Target, a toxin from Cyanobacteriota: MTAQFRLTEPAIQDIEQIADYIARQSGLDRADRFLNKLDAKFAKIAQFPNLGRQRDEILPGLRSLPMDNYLILYMVIGQDVEIFRVVSGYRDLSVLFTDADD

Starting nanobody binder, numbered sequentially rather than by an antibody scheme: QVQLQESGGGLVQAGGSLRLSCAASGRTFLARVMGWFRQAPGKEREFVATVNIRRGTTVYADFVKGRFTLSRDNAKNMVYLQMNSLKPEDTAVYYCGASITGNRSRSAEYYAYWGQGTQVTVSS

A model of the two together, with the target as the first chain:
Amino acid sequence: MTAQFRLTEPAIQDIEQIADYIARQSGLDRADRFLNKLDAKFAKIAQFPNLGRQRDEILPGLRSLPMDNYLILYMVIGQDVEIFRVVSGYRDLSVLFTDADD
Amino acid sequence: QVQLQESGGGLVQAGGSLRLSCAASGRTFLARVMGWFRQAPGKEREFVATVNIRRGTTVYADFVKGRFTLSRDNAKNMVYLQMNSLKPEDTAVYYCGASITGNRSRSAEYYAYWGQGTQVTVSS
């Protein structure tokens, strides 16, 4: 059984927005490299789910892993990893989940 | 962000062949995995085949058993499904799907972008 990762809809929207920004500012090749790097990190997280720092103070079970100026926010759900968000590393993380907990 | 358009569906006799095409447009760099699902009336969307666009590696559903071949033309942003030895049970709407990650999940819920589907009907 191969460990898998999956993305929430907000995480997909985060990635689209970041990739669009990079493409506009730095070109399609740079956006492509960002997506490749991100995918490699997701695969690494699926292989080693405890790789990221525990963030239980924000949301029980949440973990974070930095990549460039961004944080990958995820949880372990069963045997899989669920990527909840990909956000700027300078954001106040506590506000991300106050509405999403609905 | 990524638009997908299927073509190549139609009516074919059992034992025949069809080639489905999926054209990607828009922000095509976001389509990291592309593939085909199908849906017969009253059933859930069923995995058929997917390919990692960069690596070219494929995954097929067990029922395919070598009858279908997935290929890609990255220069044209196209993915193709060559369907041979078609059976009446292959009758369905075939959907092209794309994922923003390189993970080739068999579950439709992990695909962010979808085409509108193309009907394949196999008569006996």

All structures and outcomes here are computed predictions, not measurements, and real binding may differ.

## Variant 1

Q: How does L to D at position 30 affect the binder's recognition of the target?

A: Predicted recognition suffers greatly. In the binder's CDR1 loop, L30 rests against target E16; with aspartate, no reliable binding arrangement emerges. Placing a negative charge beside a glutamate probably trades packing for repulsion. L30 stays.

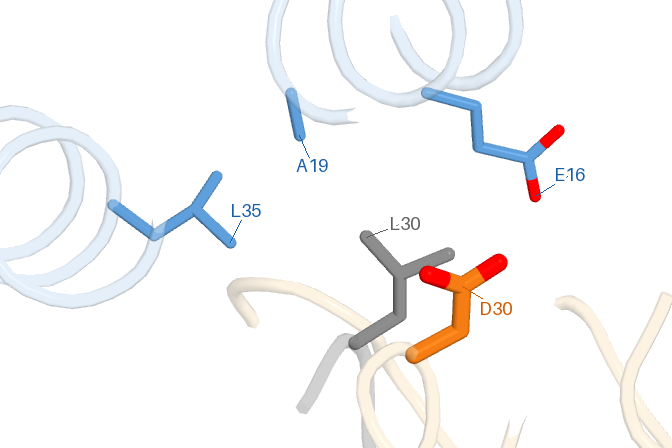
L to D at position 30, with the old side chain gray, the new one orange, and target E16, A19 and L35 blue. The close-ups each come from a single predicted structure, whose polar contacts are dashed; the text counts only contacts that most of the models share.

## Variant 2

Q: Is G to T at position 102 expected to enhance or reduce affinity?

A: It is expected to enhance it. This CDR3 position keeps its backbone hydrogen bond to target D39, while threonine adds another hydrogen bond and packing there. Its hydroxyl plausibly suits the aspartate, where glycine offers no side chain. Binder R104 also engages target Q4. The edit is carried forward.

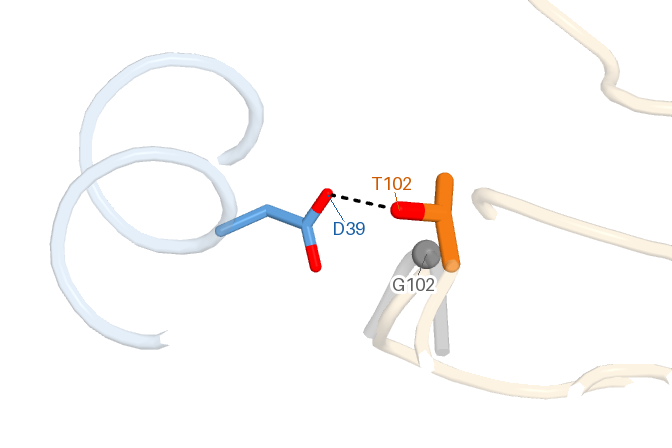
G to T at position 102, with target D39.

## Variant 3

Q: In what direction, if any, would R to H at position 32, N to F at 103 and R to N at 104 move binding?

A: Sharply downward, in the prediction. Binder H32 loses arginine's salt bridge to target D32. F103 touches more target residues but gives up a hydrogen bond to target F5's backbone, and N104 lets go of target Q4. The polar losses may outweigh the added packing, though no edit is isolated. None is kept.

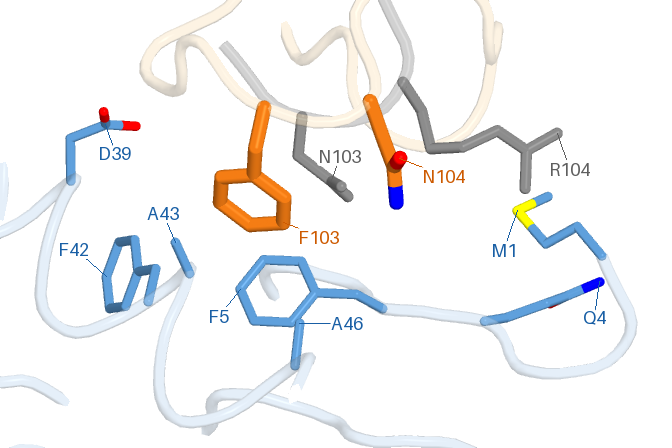
N to F at position 103 and R to N at 104, with target residues including Q4, F5 and F42.

## Variant 4

Q: What effect does N to S at position 103 have on affinity?

A: Predicted affinity decreases. Serine still touches target F5 but lacks asparagine's hydrogen bond to its backbone, perhaps because it is too short to reach. A new salt bridge from binder R104 to target D80 apparently cannot compensate. N103 stays.

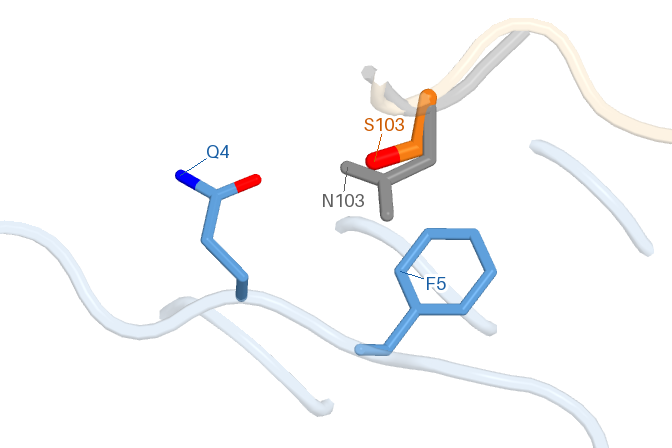
N to S at position 103, with target Q4 and F5.

## Variant 5

Q: Would Y to H at position 113 be a step backward?

A: Yes, modelled binding worsens. In CDR3, Y113 both hydrogen-bonds to target E16 and lies against it. Histidine keeps only the bond, suggesting that the larger ring's packing matters too. Y113 stays.

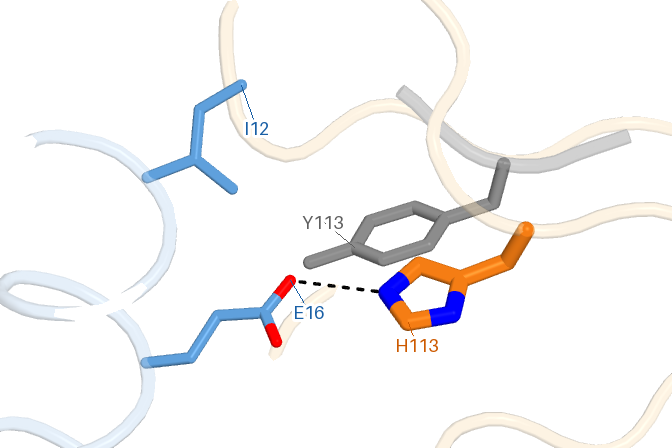
Y to H at position 113, with target I12 and E16.

## Variant 6

Q: What happens to recognition with R to E at position 32, E to Y at 109 and Y to N at 110?

A: Predicted recognition suffers badly. Beforehand, binder R32 pairs with target D32, while Y110 leans on target R6 and E109 grazes it. Afterward, the binder cannot be placed with confidence. Repulsion between the new glutamate and target D32 is plausible, but the other edits may contribute. All are dropped.

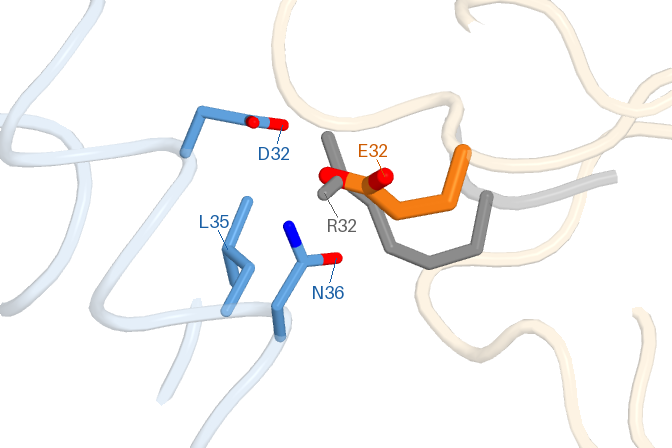
R to E at position 32, with target D32, L35 and N36.

## Variant 7

Q: Should we expect Y to K at position 113 to enhance or reduce affinity?

A: A large reduction is expected. Lysine could in principle pair with target E16, yet it hardly reaches it, losing tyrosine's hydrogen bond and packing. Opposite charge seems a poor substitute for a well-placed ring. Y113 stays.

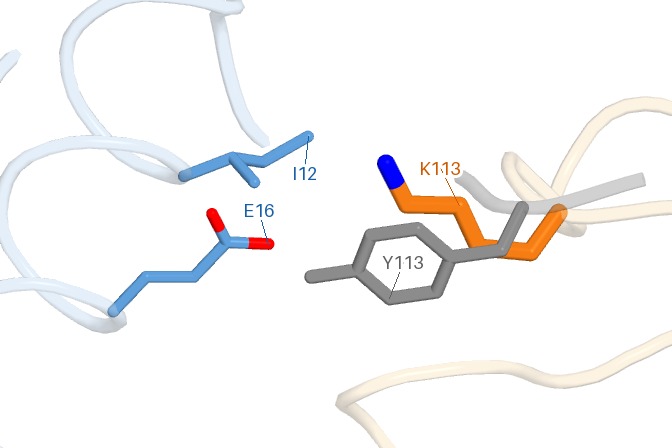
Y to K at position 113, with target I12 and E16.

## Variant 8

Q: Which way, if any, would Y to A at position 110 move binding?

A: Upward, as modelled. This CDR3 position loses its packing against target R6 and makes no lasting contact. Binder R104 settles against R6 instead, bringing two positive charges close. These contacts do not readily explain the gain. The edit joins T102 in the best design so far.

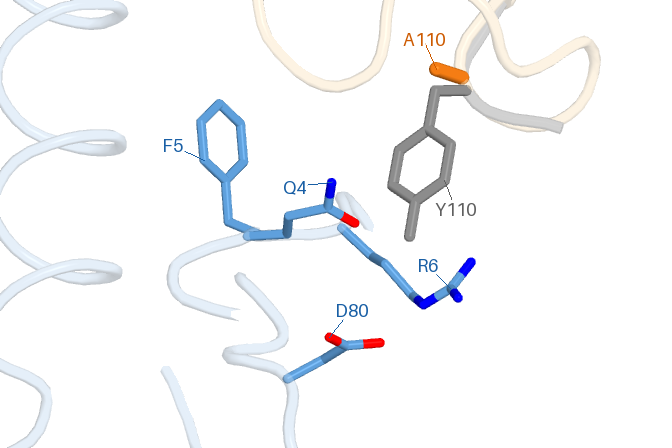
Y to A at position 110, with target Q4, F5, R6 and D80.

## Variant 9

Q: How does affinity respond to R to I at position 54, N to Y at 103 and A to Q at 110?

A: Computed affinity falls steeply. Position 54, in CDR2, only skims the target either way. Y103 bonds to the target backbone at A3 instead of F5, while Q110 picks up a bond at F5. Binder F29, R32 and T101 each lose a contact, hinting at a disturbed fit that cannot be traced to one edit. None is kept.

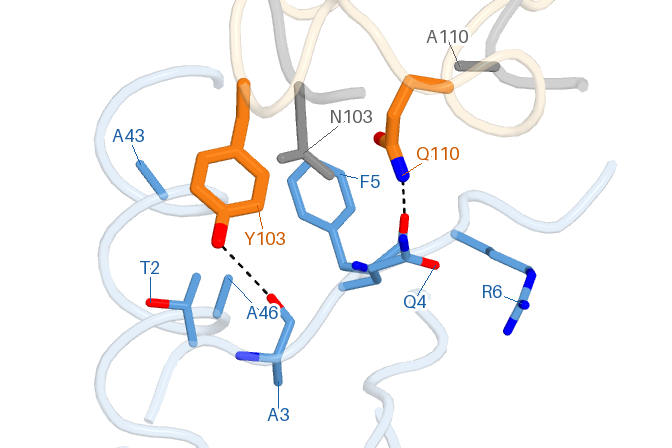
N to Y at position 103 and A to Q at 110, with target residues including A3, F5, A43 and A46.

## Variant 10

Q: Would I to L at position 100 set the binder back?

A: No, predicted binding stands about still. In CDR3, I100 touches target I15, and leucine reaches L7 and I12 as well. This nonpolar patch seems to accept either shape, with no clear reward for the extra contacts. I100 stays.

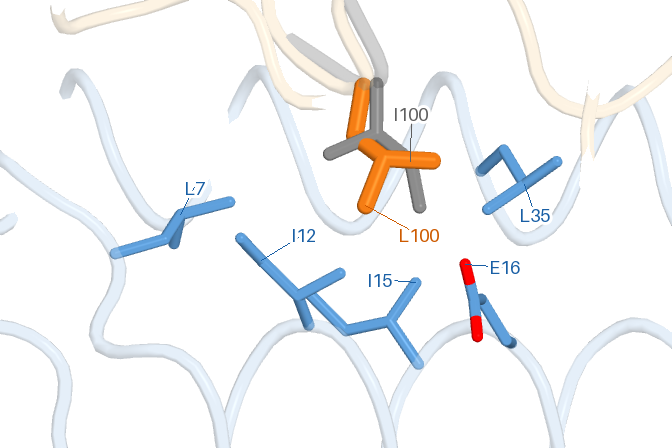
I to L at position 100, with target residues including L7, I12 and I15.

## Variant 11

Q: How is recognition affected by R to N at position 104, A to Q at 110 and A to H at 112?

A: Predicted recognition improves. N104 keeps the hydrogen bond and packing with target Q4 while removing a positive charge near target R6. Q110 adds a bond to target F5's backbone, and H112, like alanine, touches target I12. Less repulsion and the extra bond may both help, though their shares are unknown. All three CDR3 edits are carried forward.

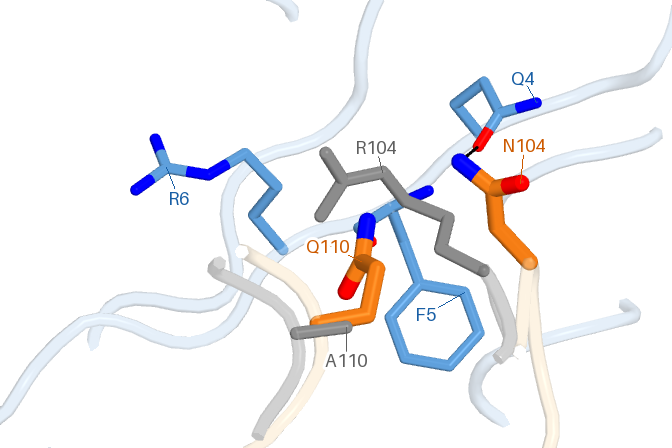
R to N at position 104 and A to Q at 110, with target Q4, F5 and R6.

## Variant 12

Q: Is Y to M at position 113 expected to raise or lower affinity?

A: It is expected to lower it. Methionine, with neither ring nor hydroxyl, loses tyrosine's hold on target E16. Binder H112 now hydrogen-bonds to that glutamate, apparently without making up the loss. Y113 stays.

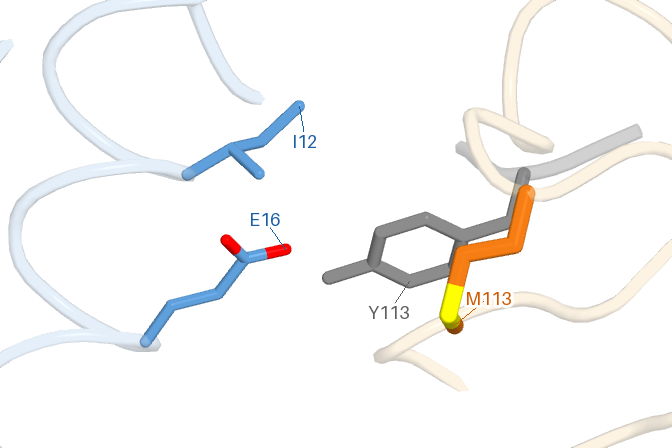
Y to M at position 113, with target I12 and E16.

## Variant 13

Q: In what direction, if any, would N to M at position 103 move binding?

A: Predicted binding essentially stays put. Methionine forfeits the bond to target F5's backbone but extends its packing from F5 to F42 and A43. That nonpolar contact, which serine lacks, may offset the loss. N103 is retained.

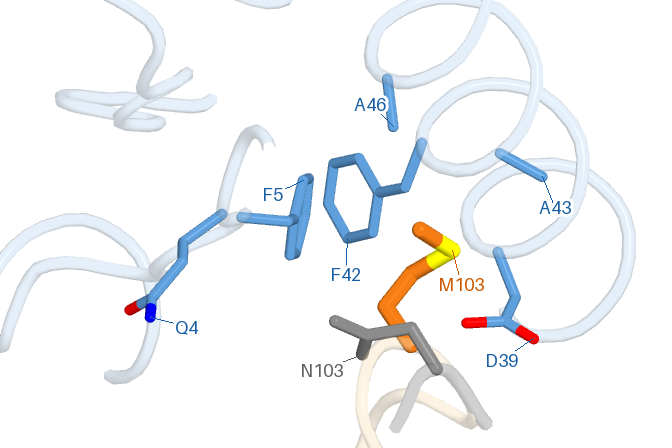
N to M at position 103, with target residues including F5, F42 and A43.

## Variant 14

Q: What does Y to N at position 113 do to affinity?

A: Modelled affinity decreases. Asparagine can form hydrogen bonds but is probably too short here, and both the bond and the packing with target E16 disappear. Y113 stays.

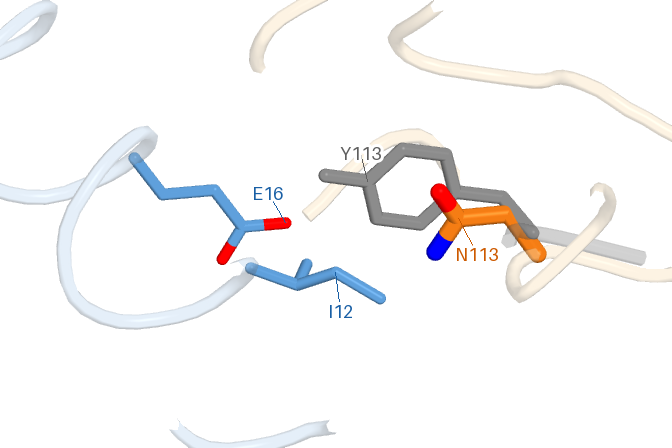
Y to N at position 113, with target I12 and E16.

## Variant 15

Q: Would R to I at position 32 be a step backward?

A: Yes, predicted binding worsens greatly. Isoleucine preserves packing against target L35 but loses arginine's salt bridge and hydrogen bonds at target D32 and N36. Binder R54 pairs with D32 instead, which seems an inadequate replacement for that network. R32 stays.

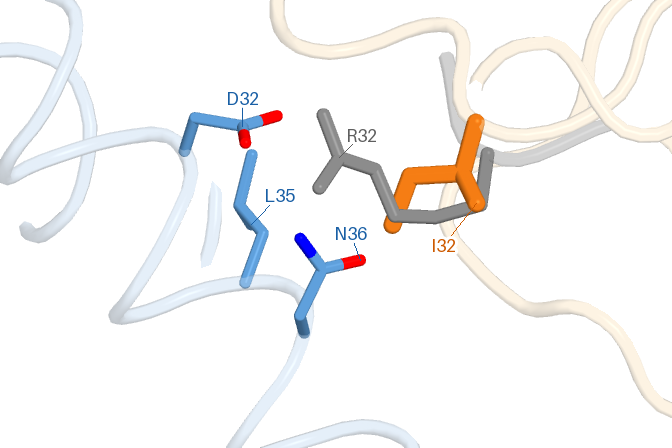
R to I at position 32, with target D32, L35 and N36.

## Variant 16

Q: How does recognition change with F to Y at position 29, T to N at 101 and Y to H at 113?

A: It is predicted to suffer. In CDR1, Y29 gains a hydrogen bond to target D20 but leaves A31 and L35. In CDR3, N101 bonds to target F5's backbone but leaves F42. H113 again loses packing against target E16. That edit is unfavorable alone in variant 5, so the effects of the other two remain uncertain. None is kept.

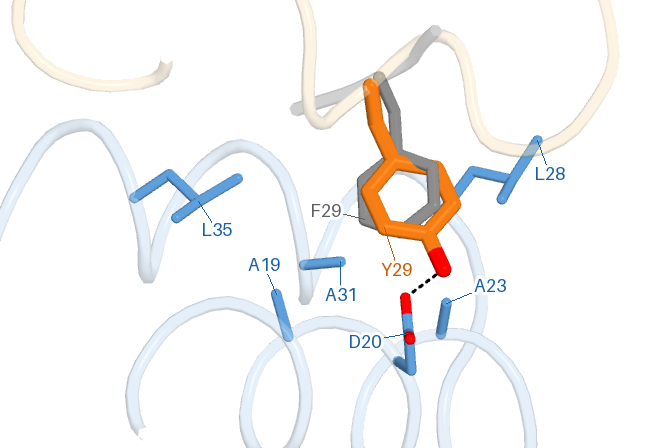
F to Y at position 29, with target residues including D20, A31 and L35.

## Variant 17

Q: Is R to K at position 27 expected to enhance or reduce affinity?

A: It is expected to do neither. Lysine reproduces this CDR1 arginine's salt bridge and packing with target D20, suggesting that either long, positive side chain serves. R27 stays.

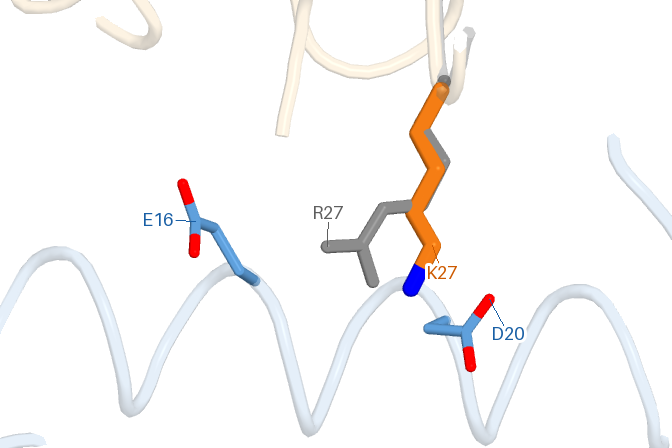
R to K at position 27, with target E16 and D20.

## Variant 18

Q: Which way, if any, would V to K at position 33, R to I at 54 and N to Y at 103 move binding?

A: Downward, as computed. Before and after, binder position 33 in CDR1 makes no stable contact and position 54 only brushes the target. Y103 again trades the backbone bond at target F5 for one at A3. Its bulk may fit poorly, but it is never tested alone. All are dropped.

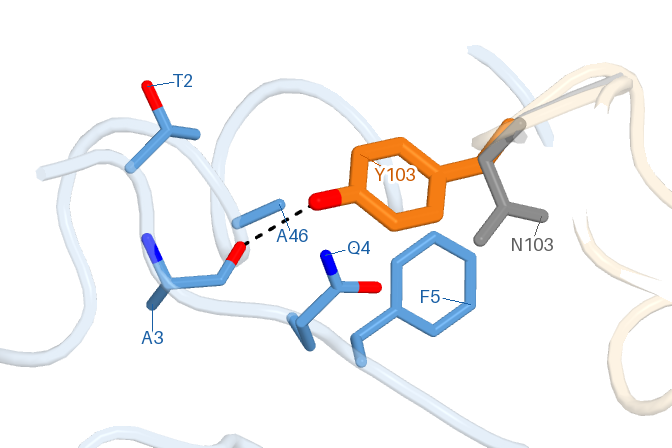
N to Y at position 103, with target residues including A3, Q4, F5 and A46.

## What the target wants

The best design overall is variant 11: QVQLQESGGGLVQAGGSLRLSCAASGRTFLARVMGWFRQAPGKEREFVATVNIRRGTTVYADFVKGRFTLSRDNAKNMVYLQMNSLKPEDTAVYYCGASITTNNSRSAEQYHYWGQGTQVTVSS

It carries G to T at position 102, R to N at 104, Y to Q at 110 and A to H at 112, and is predicted to bind far better than the start, with a confidently modelled interface.

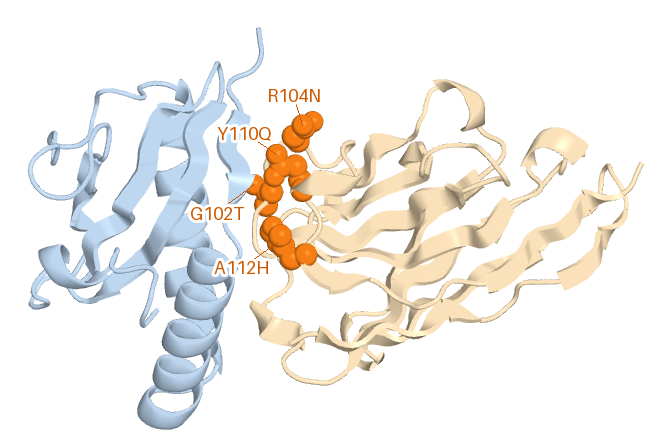
The final complex, with the target pale blue, the binder pale orange and side chains that differ from the start as orange spheres.

Along the target's helices, the predictions favor partners for its acidic residues: binder R32 for target D32, arginine or lysine at 27 for D20, threonine at 102 for D39, and tyrosine at 113 for E16. Binder F29, L30 and isoleucine or leucine at 100 supply nonpolar packing.

Along the target's strand, they favor modestly sized polar side chains. Binder T101 nestles against target F5 and L7, N103 and Q110 bond to F5's backbone, and N104 bonds to target Q4, although N104 and Q110 improve the design only as a group with H112. Methionine is tolerated at 103.

The predictions argue against aspartate at 30, serine at 103, and replacing R32 or Y113. Aromatic residues at 103 also look unfavorable, though that evidence comes only from combined edits.